The target, a sigma-70 family RNA polymerase sigma factor from Bacillaceae, or possibly one domain of it: MTNVRETILEWFYLYSNDVYNFLVYYTCTTDVEDLVQEVFIKAGRGLHSYKNQSSPKTWLFTIARNTAIDKARKKETKISKNSTTFDERFWEQQT

The starting antibody Fv: VH: QVQLVQSGAEVKKPGASVKVSCKASGYNFEFYAIHWVRQAPGQRPEWMGWIQLALGKTKYSQKFQDRVNLTRDTSASTVFMELINLRFEDTAIYYCIRDPGFTPWGQGTLVTVSS VL: EIVLTQSPLSLPVTLGQPASISCRSSQDLVNSFGGSYLNWFQQRPGQSPRRLIYKASIRDSGVPDRFSGSGSGTDFTLRISRVEAEDIGVYYCMQDLNLIPTFGQGTRLEIK

Predicted starting complex, target first:
């Protein structure tokens, strides 16, 4: 049996760049290294519940999405205007 | 099977616009974005921008930001790249590409700008 | 902008012989947790590029084991142990650190 540490180190080797890239797309910021580390910590904590029902990459993306949602939910009452003004208003279909 | 299928080749005059479609299938769109690159004859691929299909978020290359618009139709699993005010140097093959992974690439759409 | 410089730009080879392509980055392609953001693509004539190698050294699914990638930091190499006729095309290195990708100039692999 492969222990949790060996599995998480292997998954970090194979998938950490993909998890990083997903988090950049999802959050629209490159300041996501702490989130990447949190994803793999959570994966390690939850590995005993992972039954190989989905691919490791898909499972990691699910954890990453939930981690990002949880981080955004913990933001203060201020509403980020960057996400609403990023590109959609400039390029909205008004042709 | 993961697929990106692009619309067909286009011939345009200078000053016109073009809109290329890219239909995605075979994967969970929630976790992925679509990049657009172009490749002029004999040149390296050149990045234009990306759009996140599920959320519609975008990022554009500084070179193209005033002329390119990326949009999506989530009900049709399709993204669109529109390039306005076409010039002769915009003649290229345009590709959509799934990321993370930068694979697969669509089959490419030749856009020819000629008078 | 991260600039990738490939060498050589033209690579004539004899069938069955090895080939080696270098890619040098203007910046380190490793983030704070050690991942390399260097990829290799093959573009056969008239086709879309196909990913061969990601994370500098990991061969993509379905890529023959005669292809290998090595290097870290700023210096990377793609090797083909025995060139076959189907390997003709242009090879690109690509970096995707922070999701603003850039490509090398390409290396045209040709049979002598």

The site was mostly helical and rich in aromatics. VH surrounded Y25 and reached the neighbouring F22, F61 and R65, while VL covered F12, Y13 and L14 and the more polar stretch around N17, Y20 and N21. Numbering is sequential along each chain. Antibody residues are marked VH or VL, and unmarked residues are the target's.

All structures were computed and all binding outcomes derived from them, with nothing measured. Each variant was compared with the parent, the best design up to that point.

The first variant, VH F31Y, was predicted to bind less well than the parent. The CDR-H1 phenylalanine had rested against F22, F61, T62 and R65. The tyrosine variant could not be docked reliably, so any difficulty in fitting its hydroxyl into these surroundings remained conjecture.

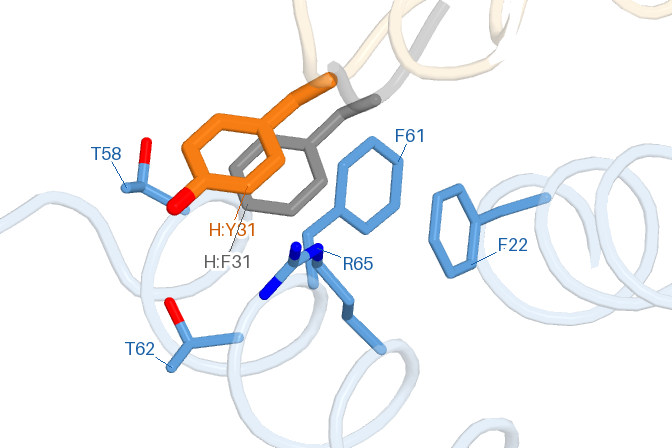
VH F31Y near F22, F61, T62 and R65, with the old side chain gray, the new one orange and target residues blue. The close-ups each come from a single predicted structure, whose polar contacts are dashed; a bond that most other predictions lack is treated as absent in the text.

For VH T58V, the computed verdict was roughly neutral. Neither threonine nor the similarly shaped valine kept a consistent hold on the target from this CDR-H2 position, and the parent was retained.

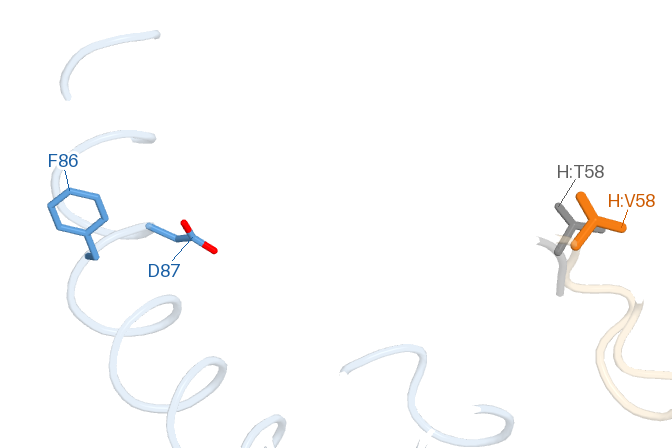
VH T58V, shown with target F86 and D87.

VL F33N lowered predicted binding sharply. The CDR-L1 ring had lain against F12, E33 and V36, and with asparagine the complex had no dependable model. A small polar amide would cover that patch poorly, and this parent seemingly relied on the coverage.

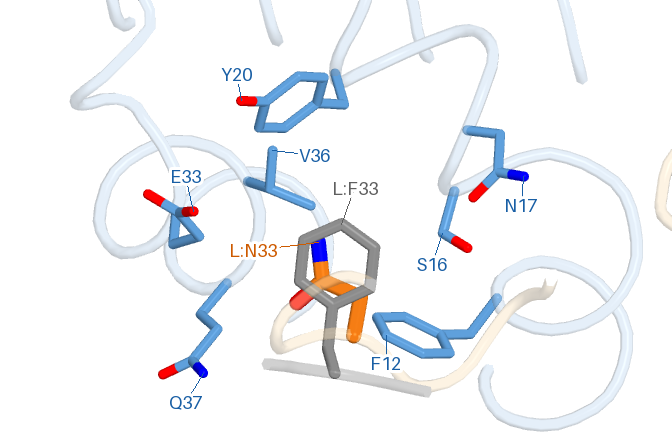
VL F33N laid onto the parent's pose, near F12, Y20, E33 and V36.

The VH F102D variant was expected to bind more strongly and became the parent. The CDR-H3 phenylalanine had made no lasting contact, and the aspartate only grazed K57. Elsewhere, VH Q52 now met Y25 and the VH G101 backbone hydrogen-bonded to D18. A resettling of the loop, perhaps helped by negative charge near K57, could explain the gain.

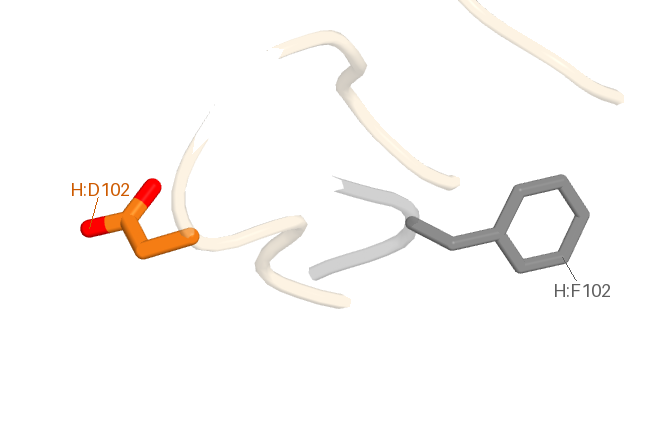
VH F102D, with the old binder laid onto the new pose and no target residue near enough to draw.

With VH D99M, modelled binding deteriorated. The CDR-H3 aspartate had both hydrogen-bonded to Y25 and pressed against it. Methionine gave up the bond and hardly reached the tyrosine, apparently offering too little in exchange in this parent.

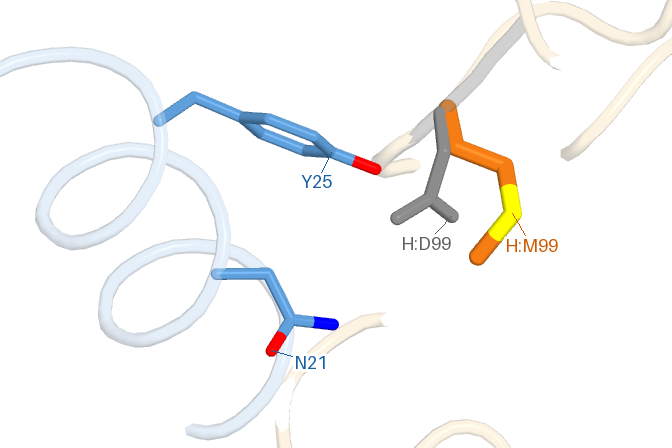
VH D99M beside N21 and Y25.

VH G101F was computed to be a large loss. The glycine had just acquired its backbone hydrogen bond to D18, and no trustworthy pose emerged with phenylalanine. The ring may have crowded the interface or ruled out a loop shape that glycine allowed.

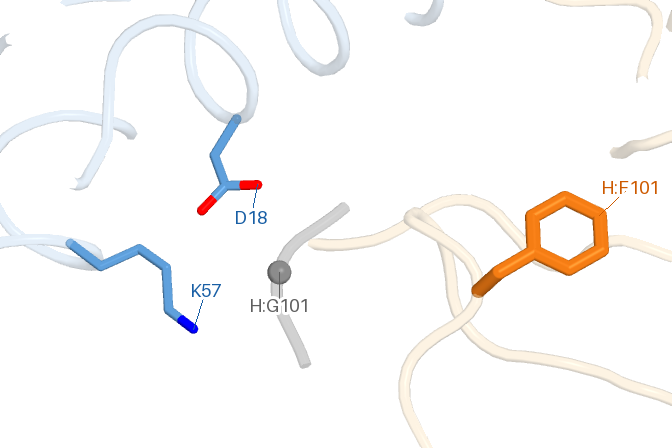
VH G101F laid onto the parent's pose, near D18 and K57.

Combining VH Y32R, VH K57S and VL Y37S worsened predicted binding greatly. The original side chains had leaned on F61, on C28, and on N17 and Y20, respectively. Losing two rings and a long lysine probably removed too much contact surface, but the variant's placement was uncertain and no single substitution could be blamed.

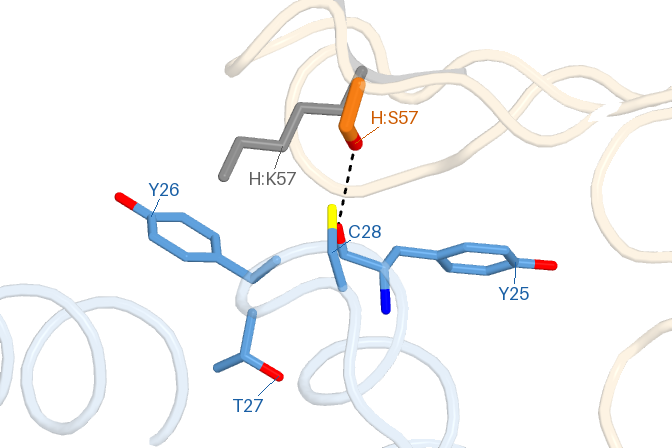
VH K57S near Y25, Y26, T27 and C28.

The variant with VH Y32Q, VH W50V and VL Y37S was likewise expected to bind far more weakly. It removed the rings facing F61, Y25 and the N17/Y20 pair, and yielded no credible complex. Both failed triples shared VL Y37S, but each also changed VH Y32, so the cause stayed unresolved.

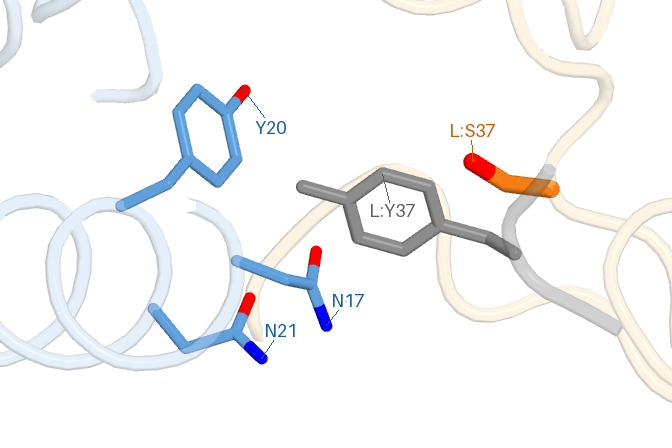
VL Y37S near N17, Y20 and N21.

With VL L99G, predicted binding improved, and the substitution was carried forward. The CDR-L3 leucine had contacted N21, V24 and Y25, whereas glycine only brushed N21 and Y25. However, three hydrogen bonds formed: VL Y37 to N17, VL D96 to N21 and VL N98 to Y20. Removing the side chain plausibly let the VL loops settle against this polar stretch.

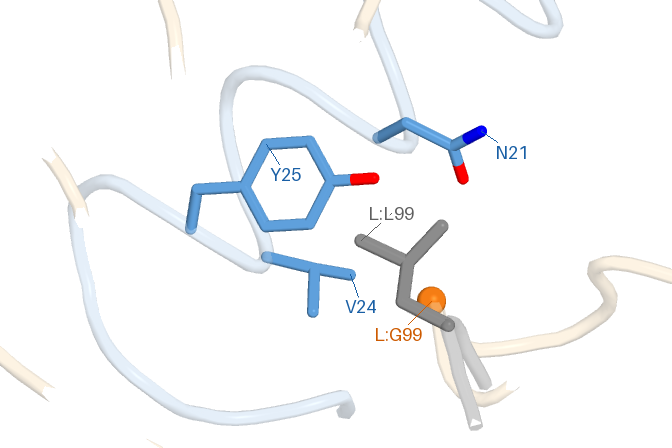
VL L99G facing N21, V24 and Y25.

VL F33N, tried on this new parent, was computed to be about neutral and was not kept. The phenylalanine had by then spanned F12, Y20, E33, V36 and F86, while asparagine retained only V36. Those contacts did not explain the tolerance, though the added VL hydrogen bonds may have made the ring less necessary than before.

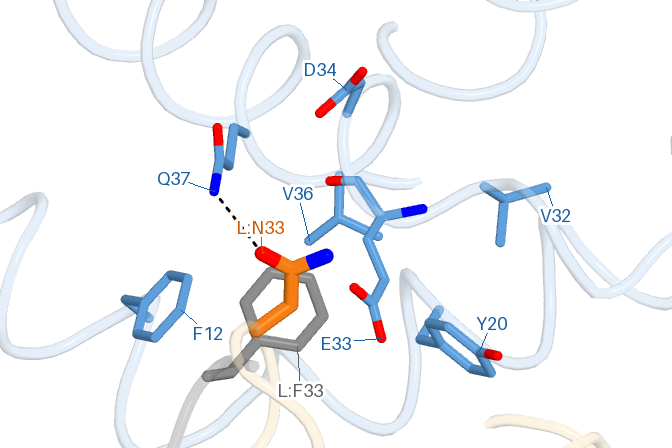
VL F33N near F12, Y20, E33 and V36.

VL N98D reduced modelled binding. Both residues lay against T30, but only asparagine hydrogen-bonded to Y20. Aspartate has nearly the same shape, with a negative charge and no side-chain donor, which suggested that this CDR-L3 position suited a neutral amide.

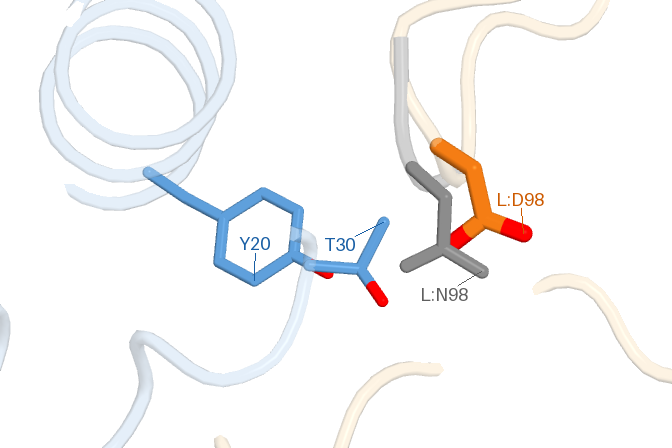
VL N98D with Y20 and T30.

The VH Y32E variant was predicted to bind much more weakly than the parent. The CDR-H1 tyrosine had sat against F61, and the glutamate variant found no convincing pose. This isolated a position changed in both earlier triples. Glutamate, arginine and glutamine all lack a ring, consistent with F61 preferring an aromatic partner.

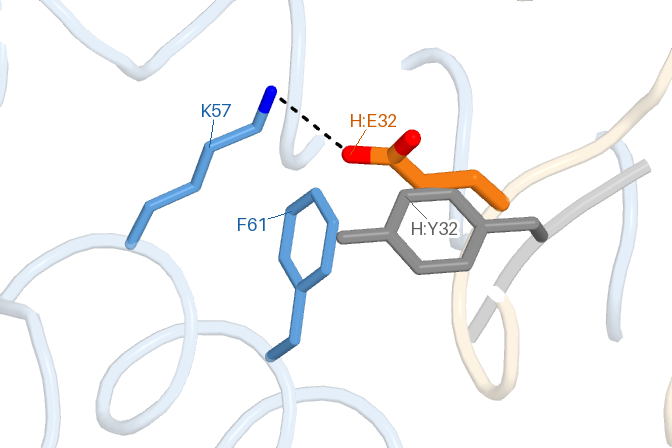
VH Y32E near target K57 and F61.

With VH H35V, VH W50V and VL K55F together, computed binding deteriorated severely. The histidine had hydrogen-bonded to Y25 and flanked it, the tryptophan had covered Y25 and C28, and the lysine had bonded to the Y13 backbone while touching N17. The replacements could supply neither side-chain bond, and the valines offered far less surface. The pose was unreliable, and the individual costs were unknown.

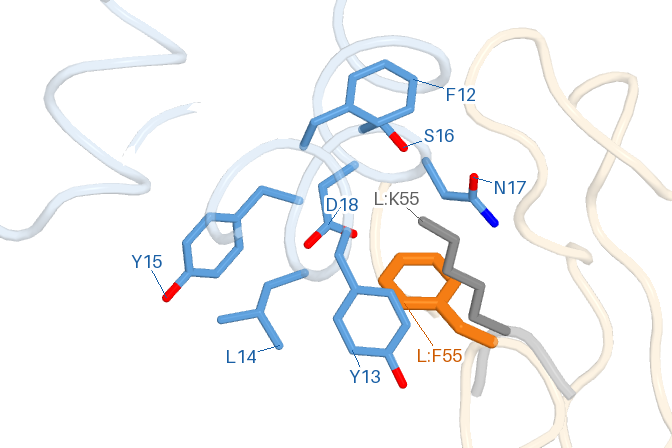
VL K55F laid onto the parent's pose, along target residues F12 to D18.

The combination of VH D99S, VH P100D and VL F33Y was a large predicted loss. Serine stayed against Y25 without the hydrogen bond, and the new tyrosine kept the phenylalanine's contacts except F86. The proline's fit against D18, F22, Y25 and F61 was exchanged for a salt bridge to K57, which also came close to the like-charged VH R98. The bonds from VH G101 to D18 and VL D96 to N21 disappeared, as did the VL K55 contact with N17. Losing the proline seemed the likeliest cause, though it was not tested alone.

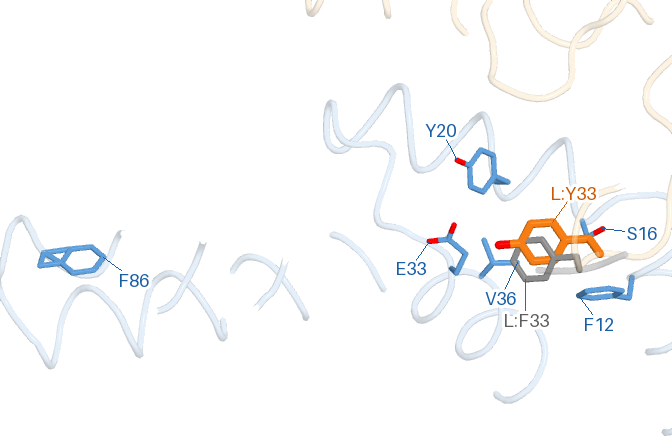
VL F33Y near F12, Y20, E33, V36 and F86.

VH G101D also weakened predicted binding greatly. A salt bridge to K57 replaced the backbone bond to D18, and VL D96 lost its bond to N21. With both phenylalanine and aspartate faring badly, the position probably needed glycine's small size or flexibility, and a new ion pair did not compensate.

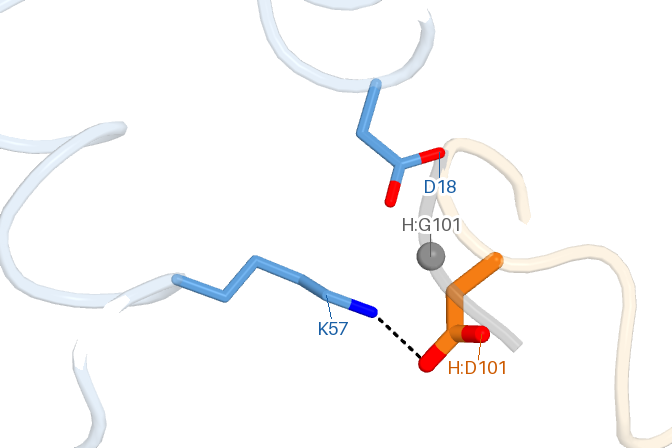
VH G101D with D18 and K57.

The variant carrying VH F31Y, VH L53P and VH D99M was expected to bind more strongly and became the parent. The tyrosine kept F22, F61 and T62, added R65 and hydrogen-bonded to T62. Methionine lay against Y25 without the aspartate's bond, and neither leucine nor proline engaged the target from CDR-H2. VH A54 now met Y26, VH P100 reached N21, and the VL G99 backbone bonded to N21. Lost were the VH E30 salt bridge to R65, the VH L55 contact with Y26 and the VH K57 bond to the Y26 backbone.

VH F31Y and VH D99M had each been unfavorable alone in earlier parents. The proline may have reshaped CDR-H2 to accommodate them, but the parent had also changed, so the credit belonged to the combination.

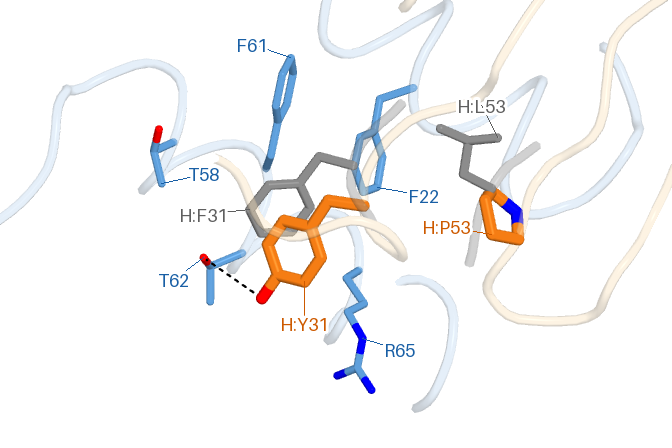
VH F31Y and VH L53P, shown with F22, F61, T62 and R65.

With VH P100W, VL G35Q and VL D96L, modelled binding fell steeply. The proline had nestled among D18, N21, F22, Y25 and F61, while VL G35 and VL D96 had made backbone hydrogen bonds to N17 and N21. No pose could be trusted for the variant. Tryptophan was probably too large for the proline's space, although either VL substitution could also have distorted its loop.

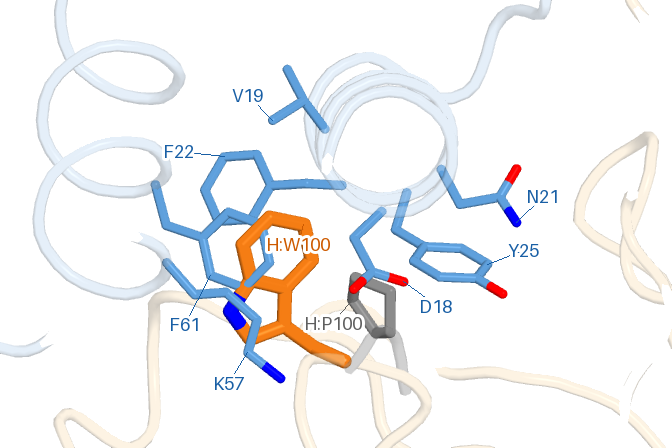
VH P100W laid onto the parent's pose, near D18, N21, F22, Y25 and F61.

The best design carried VH F31Y, VH L53P, VH D99M, VH F102D and VL L99G. It had a confidently modelled interface and was predicted to bind far better than the start.

Its sequence: VH: QVQLVQSGAEVKKPGASVKVSCKASGYNFEYYAIHWVRQAPGQRPEWMGWIQPALGKTKYSQKFQDRVNLTRDTSASTVFMELINLRFEDTAIYYCIRMPGDTPWGQGTLVTVSS VL: EIVLTQSPLSLPVTLGQPASISCRSSQDLVNSFGGSYLNWFQQRPGQSPRRLIYKASIRDSGVPDRFSGSGSGTDFTLRISRVEAEDIGVYYCMQDLNGIPTFGQGTRLEIK

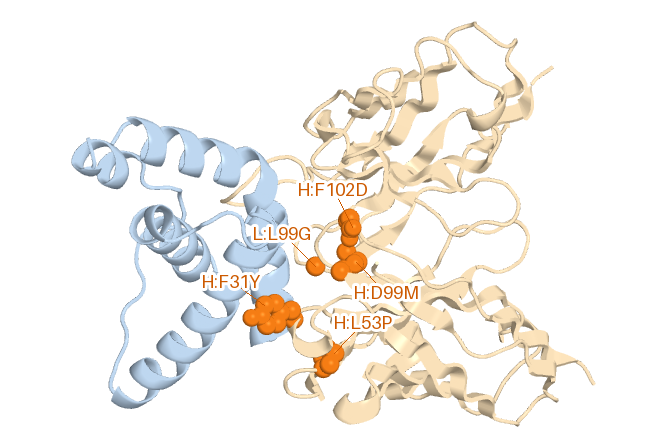
The final complex, with the target pale blue, the binder pale orange and side chains that differ from the start as orange spheres.

Overall, the predictions favored a close enclosure of Y25, with hydrogen-bonding VH H35, broad VH W50 and compact VH P100 around it. The F22/F61 patch wanted aromatic partners at VH positions 31 and 32. Tyrosine at VH 31 and methionine at VH 99 were favored only when introduced together with VH P53. CDR-H3 did best with glycine at VH 101, bonding to D18, and with aspartate in place of phenylalanine at VH 102.

Along N17, Y20 and N21, the models favored close hydrogen bonding, supported by glycine at VL 99 and a neutral amide at VL 98. VL Y37 and VL K55 held N17 and Y13, though neither was tested alone, and the ring at VL 33 mattered less after VL L99G. The predictions argued against adding bulk at the CDR-H3 tip, removing several interface aromatics at once, and trading close packing or backbone bonds for a salt bridge to target K57.